Interviewer: The target is a polyketide cyclase: MTTNRRTIAATPGEVWDVLADGWLYPLWVVGATRIRDVDDDWPTKGSRIHHSVGAWPVMIDDHTRVLDVVPGRSLTLRARAWPMGEADVVLRLSDVGVETEVTIEEEVVSGPGTLIPSPVTALSLKWRNVETLRRLAFVVEGRRGTPS

The starting nanobody, numbered sequentially along its chain, is: EVQLVESGGGLVQPGGSLRLSCAASGFTFGNLYLSWVRQAPGKGLEWIGRIAPMTGKDYNPSLKSLVTISRDNSKNTLYLQMNSLRAEDTATYYCARLRPKGLDSSGTVEYEPKYWGQGTTVTVSS

Computed backbone of the complex, before any changes:
């Protein structure tokens, strides 16, 4: 399990609205692949983001699925990435005055990725999720500054 | 079994105002992005705007001064307020669930409807 935190200059609702738009996922999630579809009820429990990942001659359907959601507060995802397996990701939003603290917790939970030594996995996830949160901040703060 | 039903259309005078409603059933409204689109006779779909689950609203820049989108989650209802109506606003108006189709050459997301209702017709005429 790894934990990353970042403060974003926006309200929890403004951050949540980015998380709730599944089509923005590749803009902020590092390593996110091409999006084929997003379920219409994203991010309700059980809804999915569908990734298309293929290496000729094998094409497989990958997806990220919502395991749990507390609207405006937390989003729990199961990310599938063939052939490495699955990871659980928890995003939490905390109101810290005029800003939001976003926490991302991630752990590889199944598949060949569980065979990688835990310190190597933890460093890799921690490095990736620093950038993921930086990109999320960029998307959220950019939308907040745009005149409607 | 998701259903979206528009209402509130009719005949209005130029310069008038109208509020359209969209009732949703078969899902929980307040967690989702919802959109208004319209189709003038003989023309393609035009995006009006979108409301986010919490705070965000995005509008077509050409319509931004004329329209306001709101929702009432306790009634599972989306609203479109239109003011200063003109003859070119004559169209069938739909509330919709949209999905991105892709990006155009300017980096703007193109959308296509996935669910929409039967629509409600607005005619702006003297």
């Amino acid at each position: 399990m790894t934990t990353n935190r970042r403060t974003i200059a926006a309200t929890p609702g403004e951050v949540w609205d980015v998380l709730a738009d599944g089509w923005l996922y590749p803009l902020w999630v590092v390593g996110a692949t091409r999006i084929r579809d997003v379920d219409d009820d994203w991010p309700t429990k059980g809804s999915r983001i569908h990734h298309s990942v293929g290496a000729w001659p094998v094409m497989i359907d990958d997806h990220t699925r919502v395991l749990d959601v507390v609207p405006g507060r937390s989003l729990t995802l199961r990310a599938r990435a063939w052939p490495m397996g699955e990871a659980d990701v928890v995003l939490r939003l905390s109101d810290v005055g005029v800003e939001t603290e976003v926490t991302i917790e991630e752990e590889v939970v199944s598949g060949p990725g569980t065979l990688i030594p835990s310190p190597v996995t933890a460093l890799s996830l921690k490095w990736r999720n620093v950038e993921t949160l930086r990109r999320l901040a960029f998307v959220v703060e950019g939308r907040r500054g745009t005149p409607s | 079994e998701v259903q979206l039903v528009e209402s509130g259309g009719g005949l209005v005078q130029p310069g008038g105002s109208l509020r359209l409603s969209c009732a949703a059933s078969g899902f929980t409204f307040g967690n989702l992005y919802l959109s208004w689109v319209r189709q003038a006779p003989g023309k393609g779909l035009e995006w009006i705007g979108r409301i986010a689950p919490m705070t965000g609203k995005d509008y077509n820049p050409s319509l931004k001064s004329l329209v306001t989108i709101s929702r009432d989650n306790s009634k599972n209802t989306l609203y479109l307020q239109m003011n200063s109506l003109r003859a070119e606003d004559t169209a069938t108006y739909y509330c919709a669930r949209l999905r991105p189709k892709g990006l155009d050459s300017s980096g703007t997301v193109e959308y296509e409807p996935k669910y929409w209702g039967q629509g409600t017709t607005v005619t702006v005429s003297s």

Designer: All structures and outcomes here are computed predictions, untested by experiment.

Interviewer: Briefly: the binder's Tyr33Pro change and binding?

Designer: Impairs it, by prediction. Tyr33 in CDR1 hydrogen-bonds to the target's Asp17 backbone and rests against its Ala20 and Asp21. Proline cannot donate that bond, which may matter, though the mutant has no reliable pose to inspect.

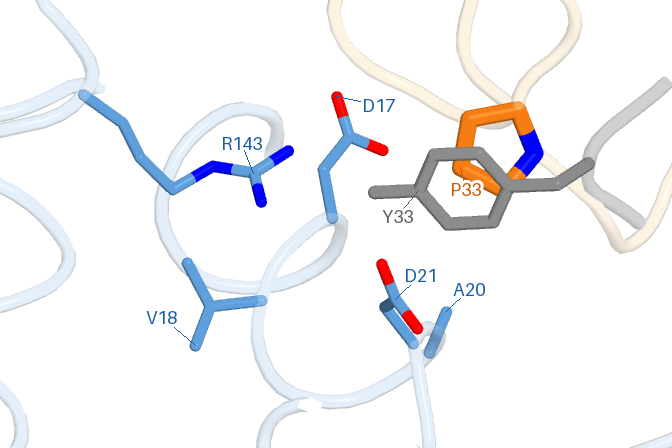
Tyr33Pro, with the old side chain gray, the new one orange, and target residues including Asp17, Ala20 and Asp21 blue. In every panel, a dashed line is a polar contact in that particular model; the text counts only contacts that most of the models share.

Interviewer: Could you tell me whether Leu32Ala tends to improve or spoil binding?

Designer: It tends to spoil predicted binding. Leu32 in CDR1 touches target Asp41. Alanine may be too short to reach, but its pose is uncertain.

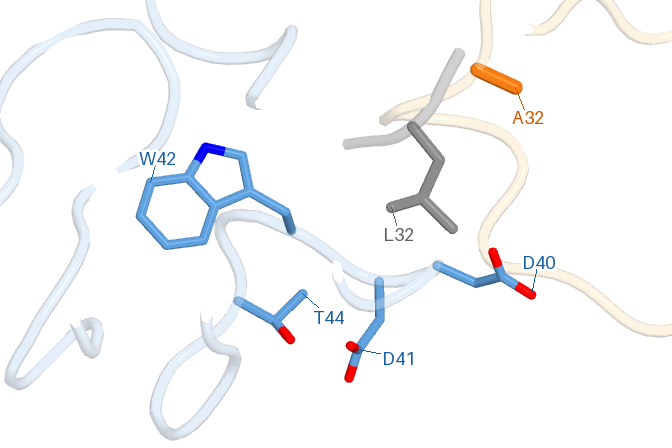
Leu32Ala near target Asp40, Asp41, Trp42 and Thr44.

Interviewer: Is the Gly56Asn mutant a weaker or stronger partner?

Designer: Weaker, the prediction suggests, so the start remains the running best. The backbone of Gly56 in CDR2 hydrogen-bonds to target Asp17. A side chain might disturb that close approach, although no trustworthy pose shows it.

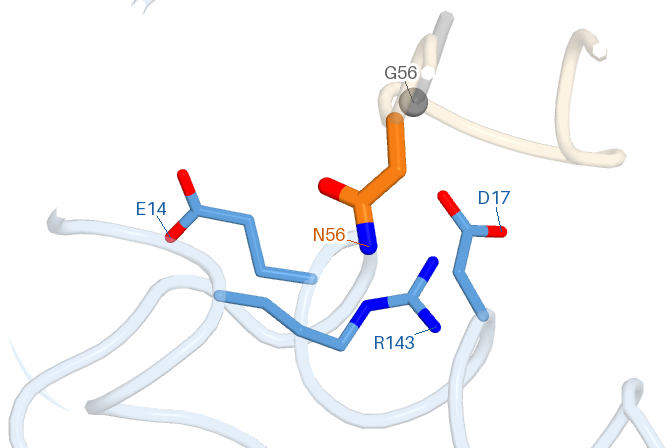
Gly56Asn near target Glu14, Asp17 and Arg143.

Interviewer: Briefly: Asn31Leu and binding?

Designer: Greatly improves it in the model, and the change is carried forward. Asn31 in CDR1 touches only target Pro71, while leucine also reaches Pro43, Thr44 and Val69. A nonpolar side chain probably suits this largely hydrophobic patch. Elsewhere, binder Arg99 gains a salt bridge to target Asp40, though binder Tyr33 loses its earlier contacts.

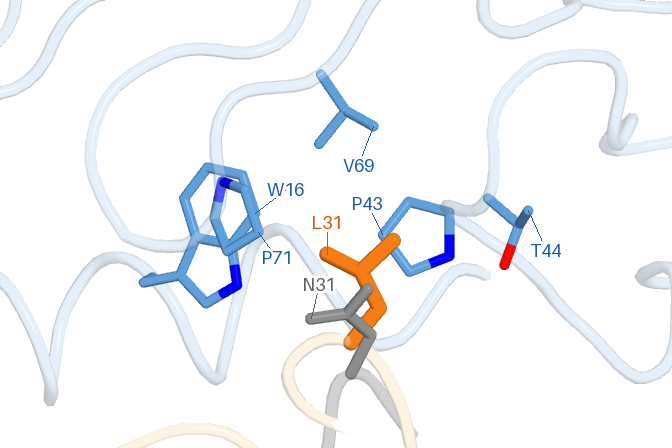
Asn31Leu among target Pro43, Thr44, Val69 and Pro71.

Interviewer: Does Tyr111Gly tend to improve or spoil binding from there?

Designer: It tends to improve predicted binding and joins the running best. Tyr111 in CDR3 hydrogen-bonds to target Asp21, whereas glycine makes no lasting contact. However, binder Tyr33 regains target Asp17, Ala20 and Asp21, so removing one ring may let the other settle.

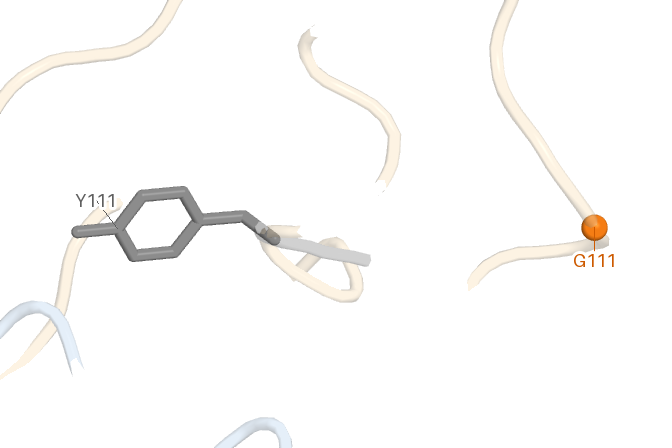
Tyr111Gly, with the old binder laid onto the new pose and no target residue close enough to draw.

Interviewer: Is the mutant with Leu34Met and Arg99Thr a weaker or stronger partner?

Designer: Stronger, as modelled, and both changes are kept. Position 34 in CDR1 makes no stable target contact either way. In CDR3, Arg99 gives up a salt bridge to target Asp37, and threonine only grazes Asp40. Binder Leu31 recovers target Pro43, while binder Arg50 loses both a salt bridge to target Asp21 and an unfavorable approach to Arg143. Neither change can be credited alone.

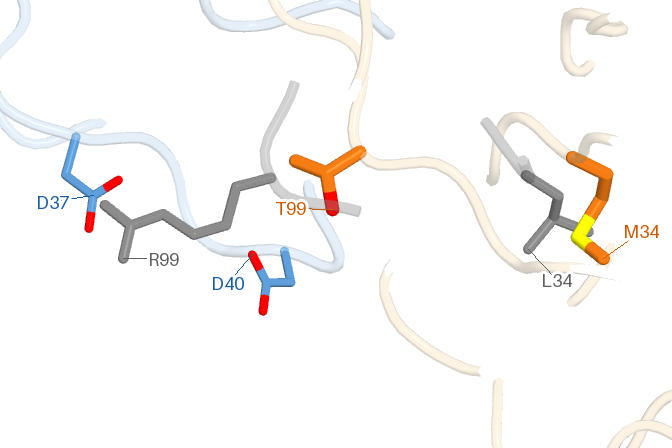
Arg99Thr and Leu34Met, with target Asp37 and Asp40.

Interviewer: Briefly: Tyr33Pro on this running best?

Designer: Severely impairs predicted binding. Tyrosine's hold on target Asp17, Ala20 and Asp21 disappears, and proline offers no steady replacement. Binder Pro53 also loses target Ala20, suggesting that the ring supports nearby packing.

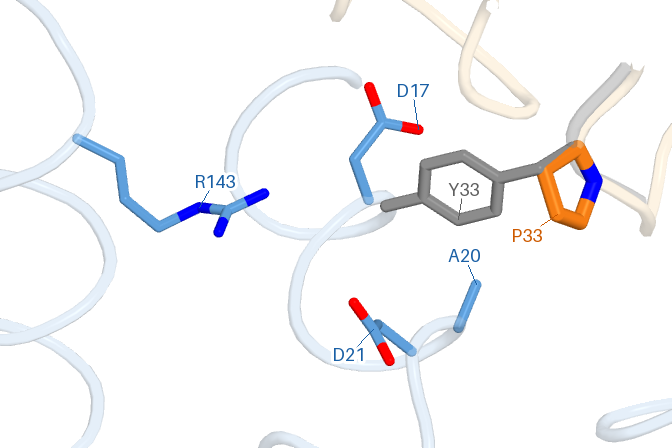
Tyr33Pro near target Asp17, Ala20, Asp21 and Arg143.

Interviewer: Would you say Leu31Trp tends to improve or spoil binding?

Designer: It is predicted to spoil it badly. Tryptophan keeps target Thr44, Val69 and Pro71 but loses Pro43. Its large, rigid ring probably fits the patch less well than leucine.

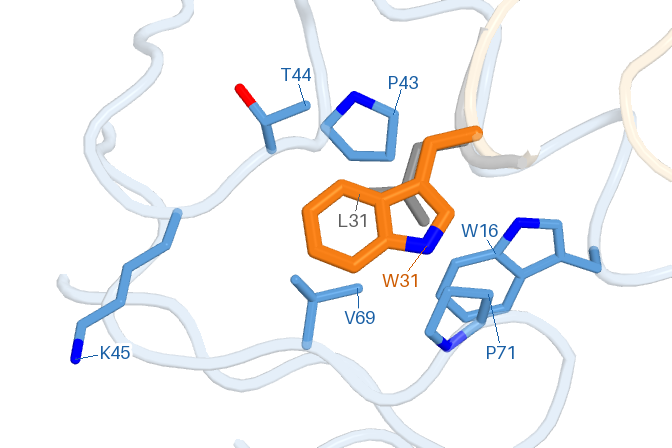
Leu31Trp among target Pro43, Thr44, Val69 and Pro71.

Interviewer: Is Leu31Met a weaker or stronger partner?

Designer: Apparently neither, by prediction, so leucine stays. Methionine meets the same target residues, Pro43, Thr44, Val69 and Pro71, consistent with a preference for a medium-sized nonpolar chain.

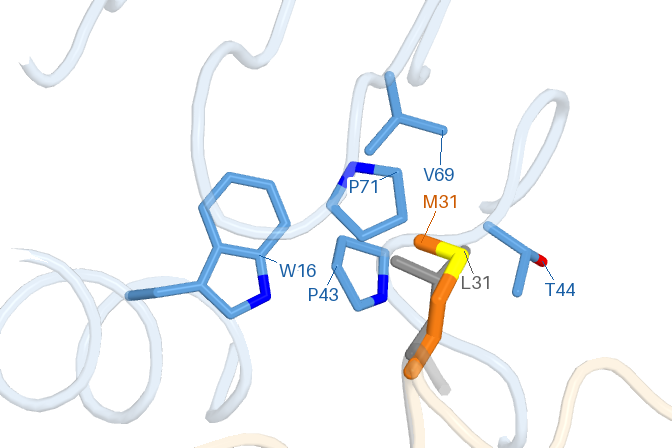
Leu31Met among target Pro43, Thr44, Val69 and Pro71.

Interviewer: Briefly: Arg97His and binding?

Designer: Sharply impairs it in the model. Arg97 in CDR3 only brushes target Asp40 and Asp41, whereas histidine lies against Asp40 and hydrogen-bonds to its backbone. Those contacts don't explain the drop. Losing a positive charge beside acidic residues might.

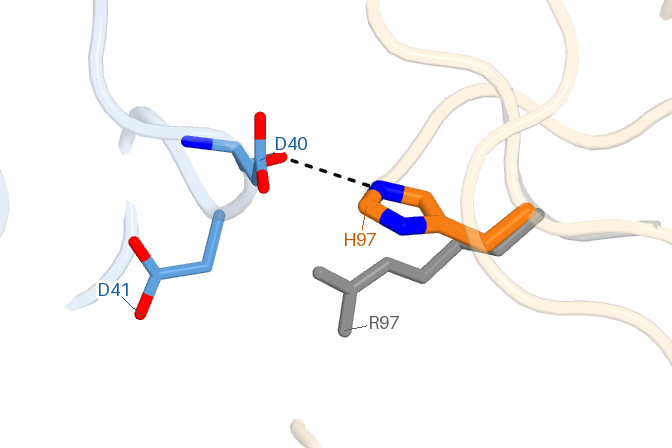
Arg97His beside target Asp40 and Asp41.

Interviewer: Do Leu31Val and Gly102Asn together tend to improve or spoil binding?

Designer: They spoil predicted binding severely. The shorter valine retains only Pro71 of the target's hydrophobic patch. In CDR3, Gly102's backbone hydrogen bond to target Asp21 vanishes, and asparagine finds no lasting contact. Either loss could be responsible.

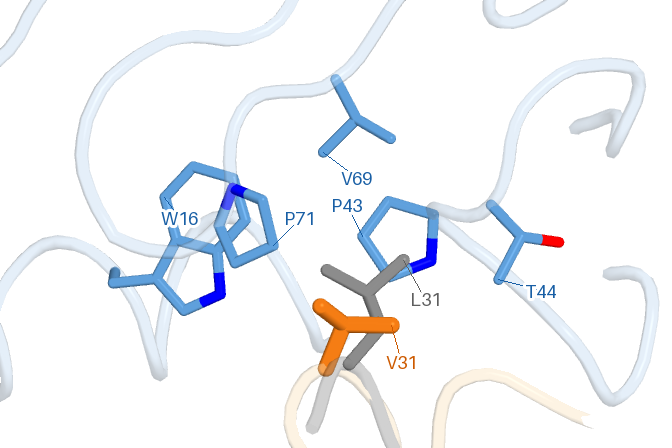
Leu31Val with target Pro43, Thr44, Val69 and Pro71.

Interviewer: Is Leu32Tyr a weaker or stronger partner?

Designer: Weaker, as computed. Tyrosine keeps leucine's contact with target Asp41 and adds Thr44, so the contacts alone don't account for the result.

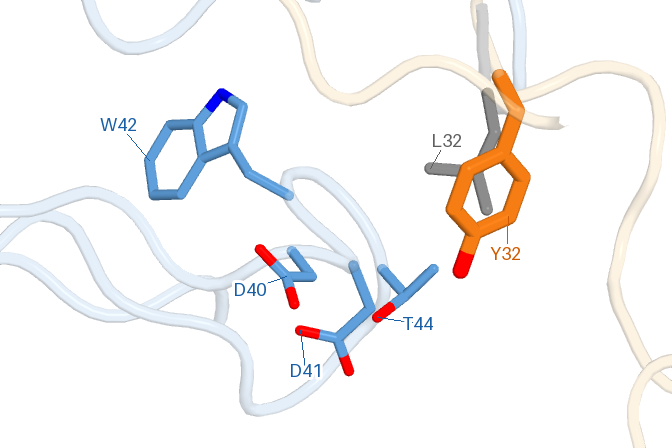
Leu32Tyr near target Asp40, Asp41, Trp42 and Thr44.

Interviewer: Briefly: Tyr33Lys plus Met54His?

Designer: Greatly impairs predicted binding. Lysine forms a salt bridge with target Asp21 but gives up tyrosine's packing and its bond to the Asp17 backbone. In CDR2, histidine adds a hydrogen bond to target Asp17 but loses methionine's reach to Pro71 and Gly72. The new polar contacts seem a poor exchange, though the two effects can't be separated.

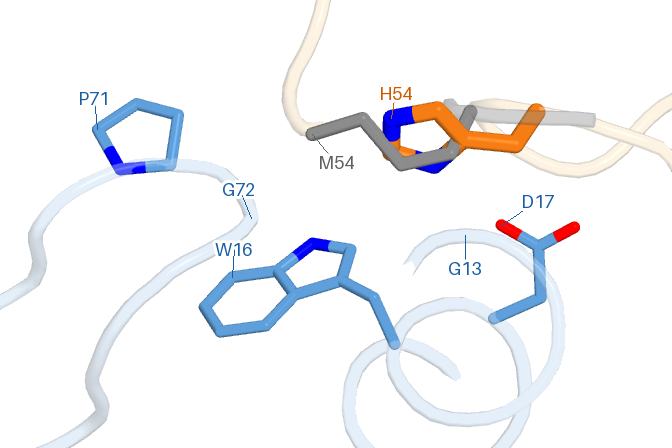
Met54His among target Gly13, Trp16, Asp17, Pro71 and Gly72.

Interviewer: Could you tell me whether Thr55Lys tends to improve or spoil binding?

Designer: It tends to spoil it in the model. Thr55 in CDR2 sits against target Gly13 and hydrogen-bonds to Asp17 through both backbone and side chain. Lysine hardly meets Asp17 despite its opposite charge, so a short, well-placed hydroxyl seems more useful.

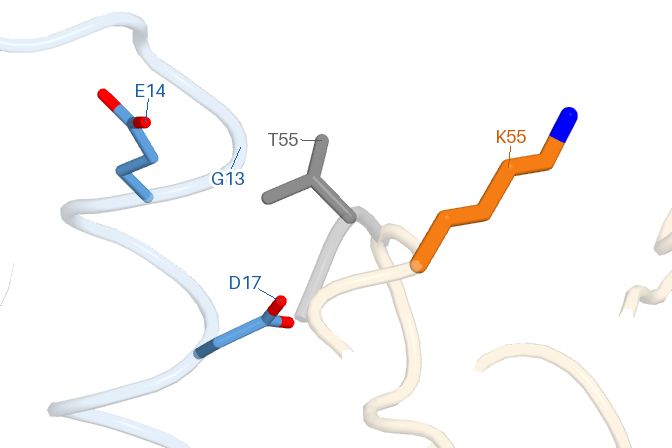
Thr55Lys near target Gly13, Glu14 and Asp17.

Interviewer: Is the mutant with Thr55Ala and Gly102Ala weaker or stronger?

Designer: Weaker, the prediction suggests. Binder Ala55 merely skims target Asp17, without threonine's hydrogen bonds, and binder Ala102 loses glycine's backbone bond to target Asp21. Both may contribute.

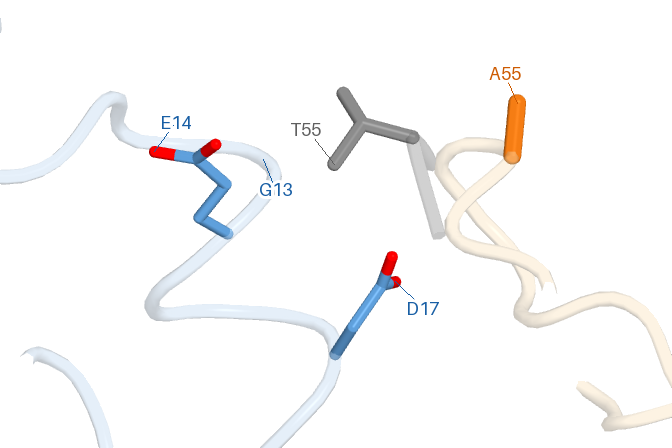
Thr55Ala near target Gly13, Glu14 and Asp17.

Interviewer: Briefly: Leu32Tyr with Val109Trp?

Designer: Drastically impairs predicted binding. In the running best, Leu32 touches target Asp41, and Val109 in CDR3 grazes target Arg143. The mutant cannot be placed reliably. Since Leu32Tyr alone costs less, the bulky tryptophan probably adds to the damage.

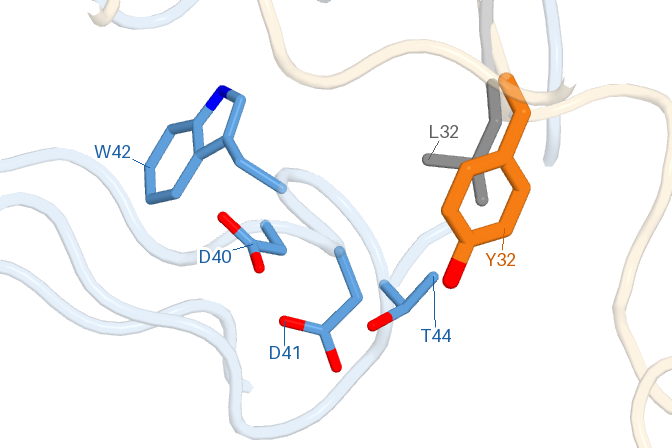
Leu32Tyr with target Asp40, Asp41, Trp42 and Thr44.

Interviewer: Does Leu32Val tend to improve or spoil binding?

Designer: It tends to spoil modelled binding. Valine loses leucine's contact with target Asp41, presumably because it is shorter.

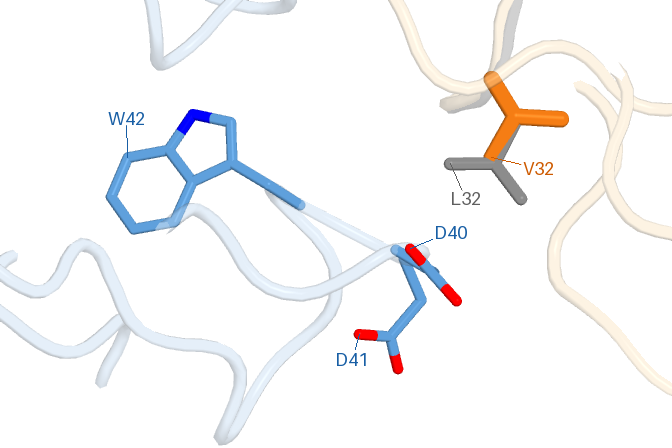
Leu32Val near target Asp40, Asp41 and Trp42.

Interviewer: Is the mutant with Tyr33His and Leu103Met a weaker or stronger partner?

Designer: Much weaker, by prediction. Histidine keeps target Ala20 but loses Asp17 and Asp21. Leu103 in CDR3 lies against target Leu24 and Arg143, and methionine holds neither. The blame could fall on either change or both.

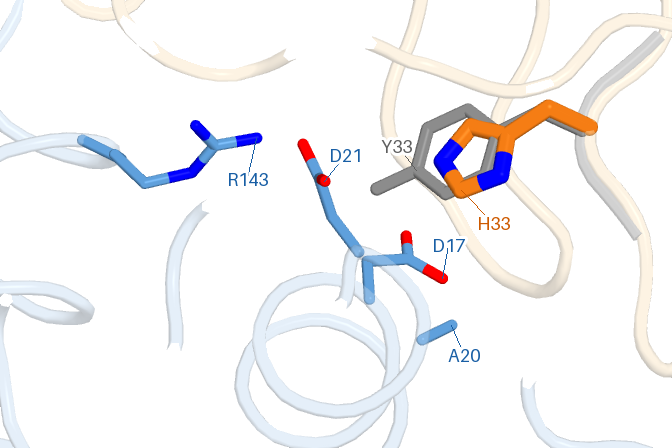
Tyr33His near target Asp17, Ala20, Asp21 and Arg143.

Interviewer: Which design ranks best overall?

Designer: The one carrying Asn31Leu, Leu34Met, Arg99Thr and Tyr111Gly. It is predicted to bind far better than the start, with a confidently modelled interface.

Its sequence is: EVQLVESGGGLVQPGGSLRLSCAASGFTFGLLYMSWVRQAPGKGLEWIGRIAPMTGKDYNPSLKSLVTISRDNSKNTLYLQMNSLRAEDTATYYCARLTPKGLDSSGTVEGEPKYWGQGTTVTVSS

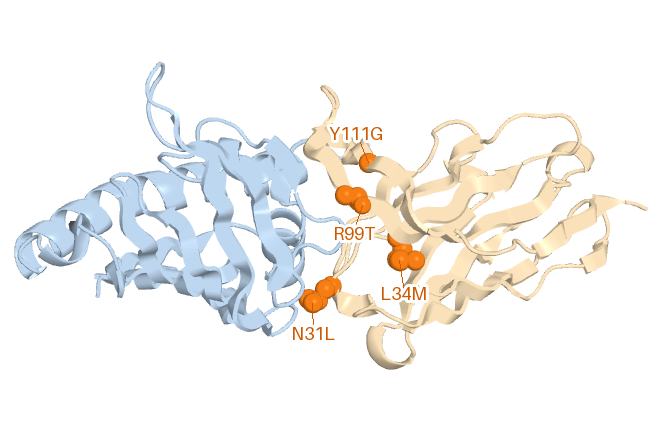
The final complex, with the target pale blue, the binder pale orange and side chains that differ from the start as orange spheres.

Interviewer: What does this target want from a binder?

Designer: The predictions favor leucine or methionine at binder position 31, against target Pro43, Thr44, Val69 and Pro71. They favor leucine at 32 beside target Asp41, and tyrosine at 33 spanning target Asp17, Ala20 and Asp21. Binder Thr55 and Gly56 supply hydrogen bonds to target Asp17, and arginine is preferred to histidine at binder position 97.

Binder Met54 and Leu103 provide nonpolar packing and Gly102 a backbone hydrogen bond, though the case for keeping them rests on paired changes, as does that for Met34 and Thr99. Glycine is preferred to tyrosine at 111.

In the binder, the predictions argue against asparagine or tryptophan at 31, shorter or aromatic side chains at 32, proline at 33, lysine at 55 and asparagine at 56. Even beside the target's acidic residues, they favor a close fit over simply adding positive charge.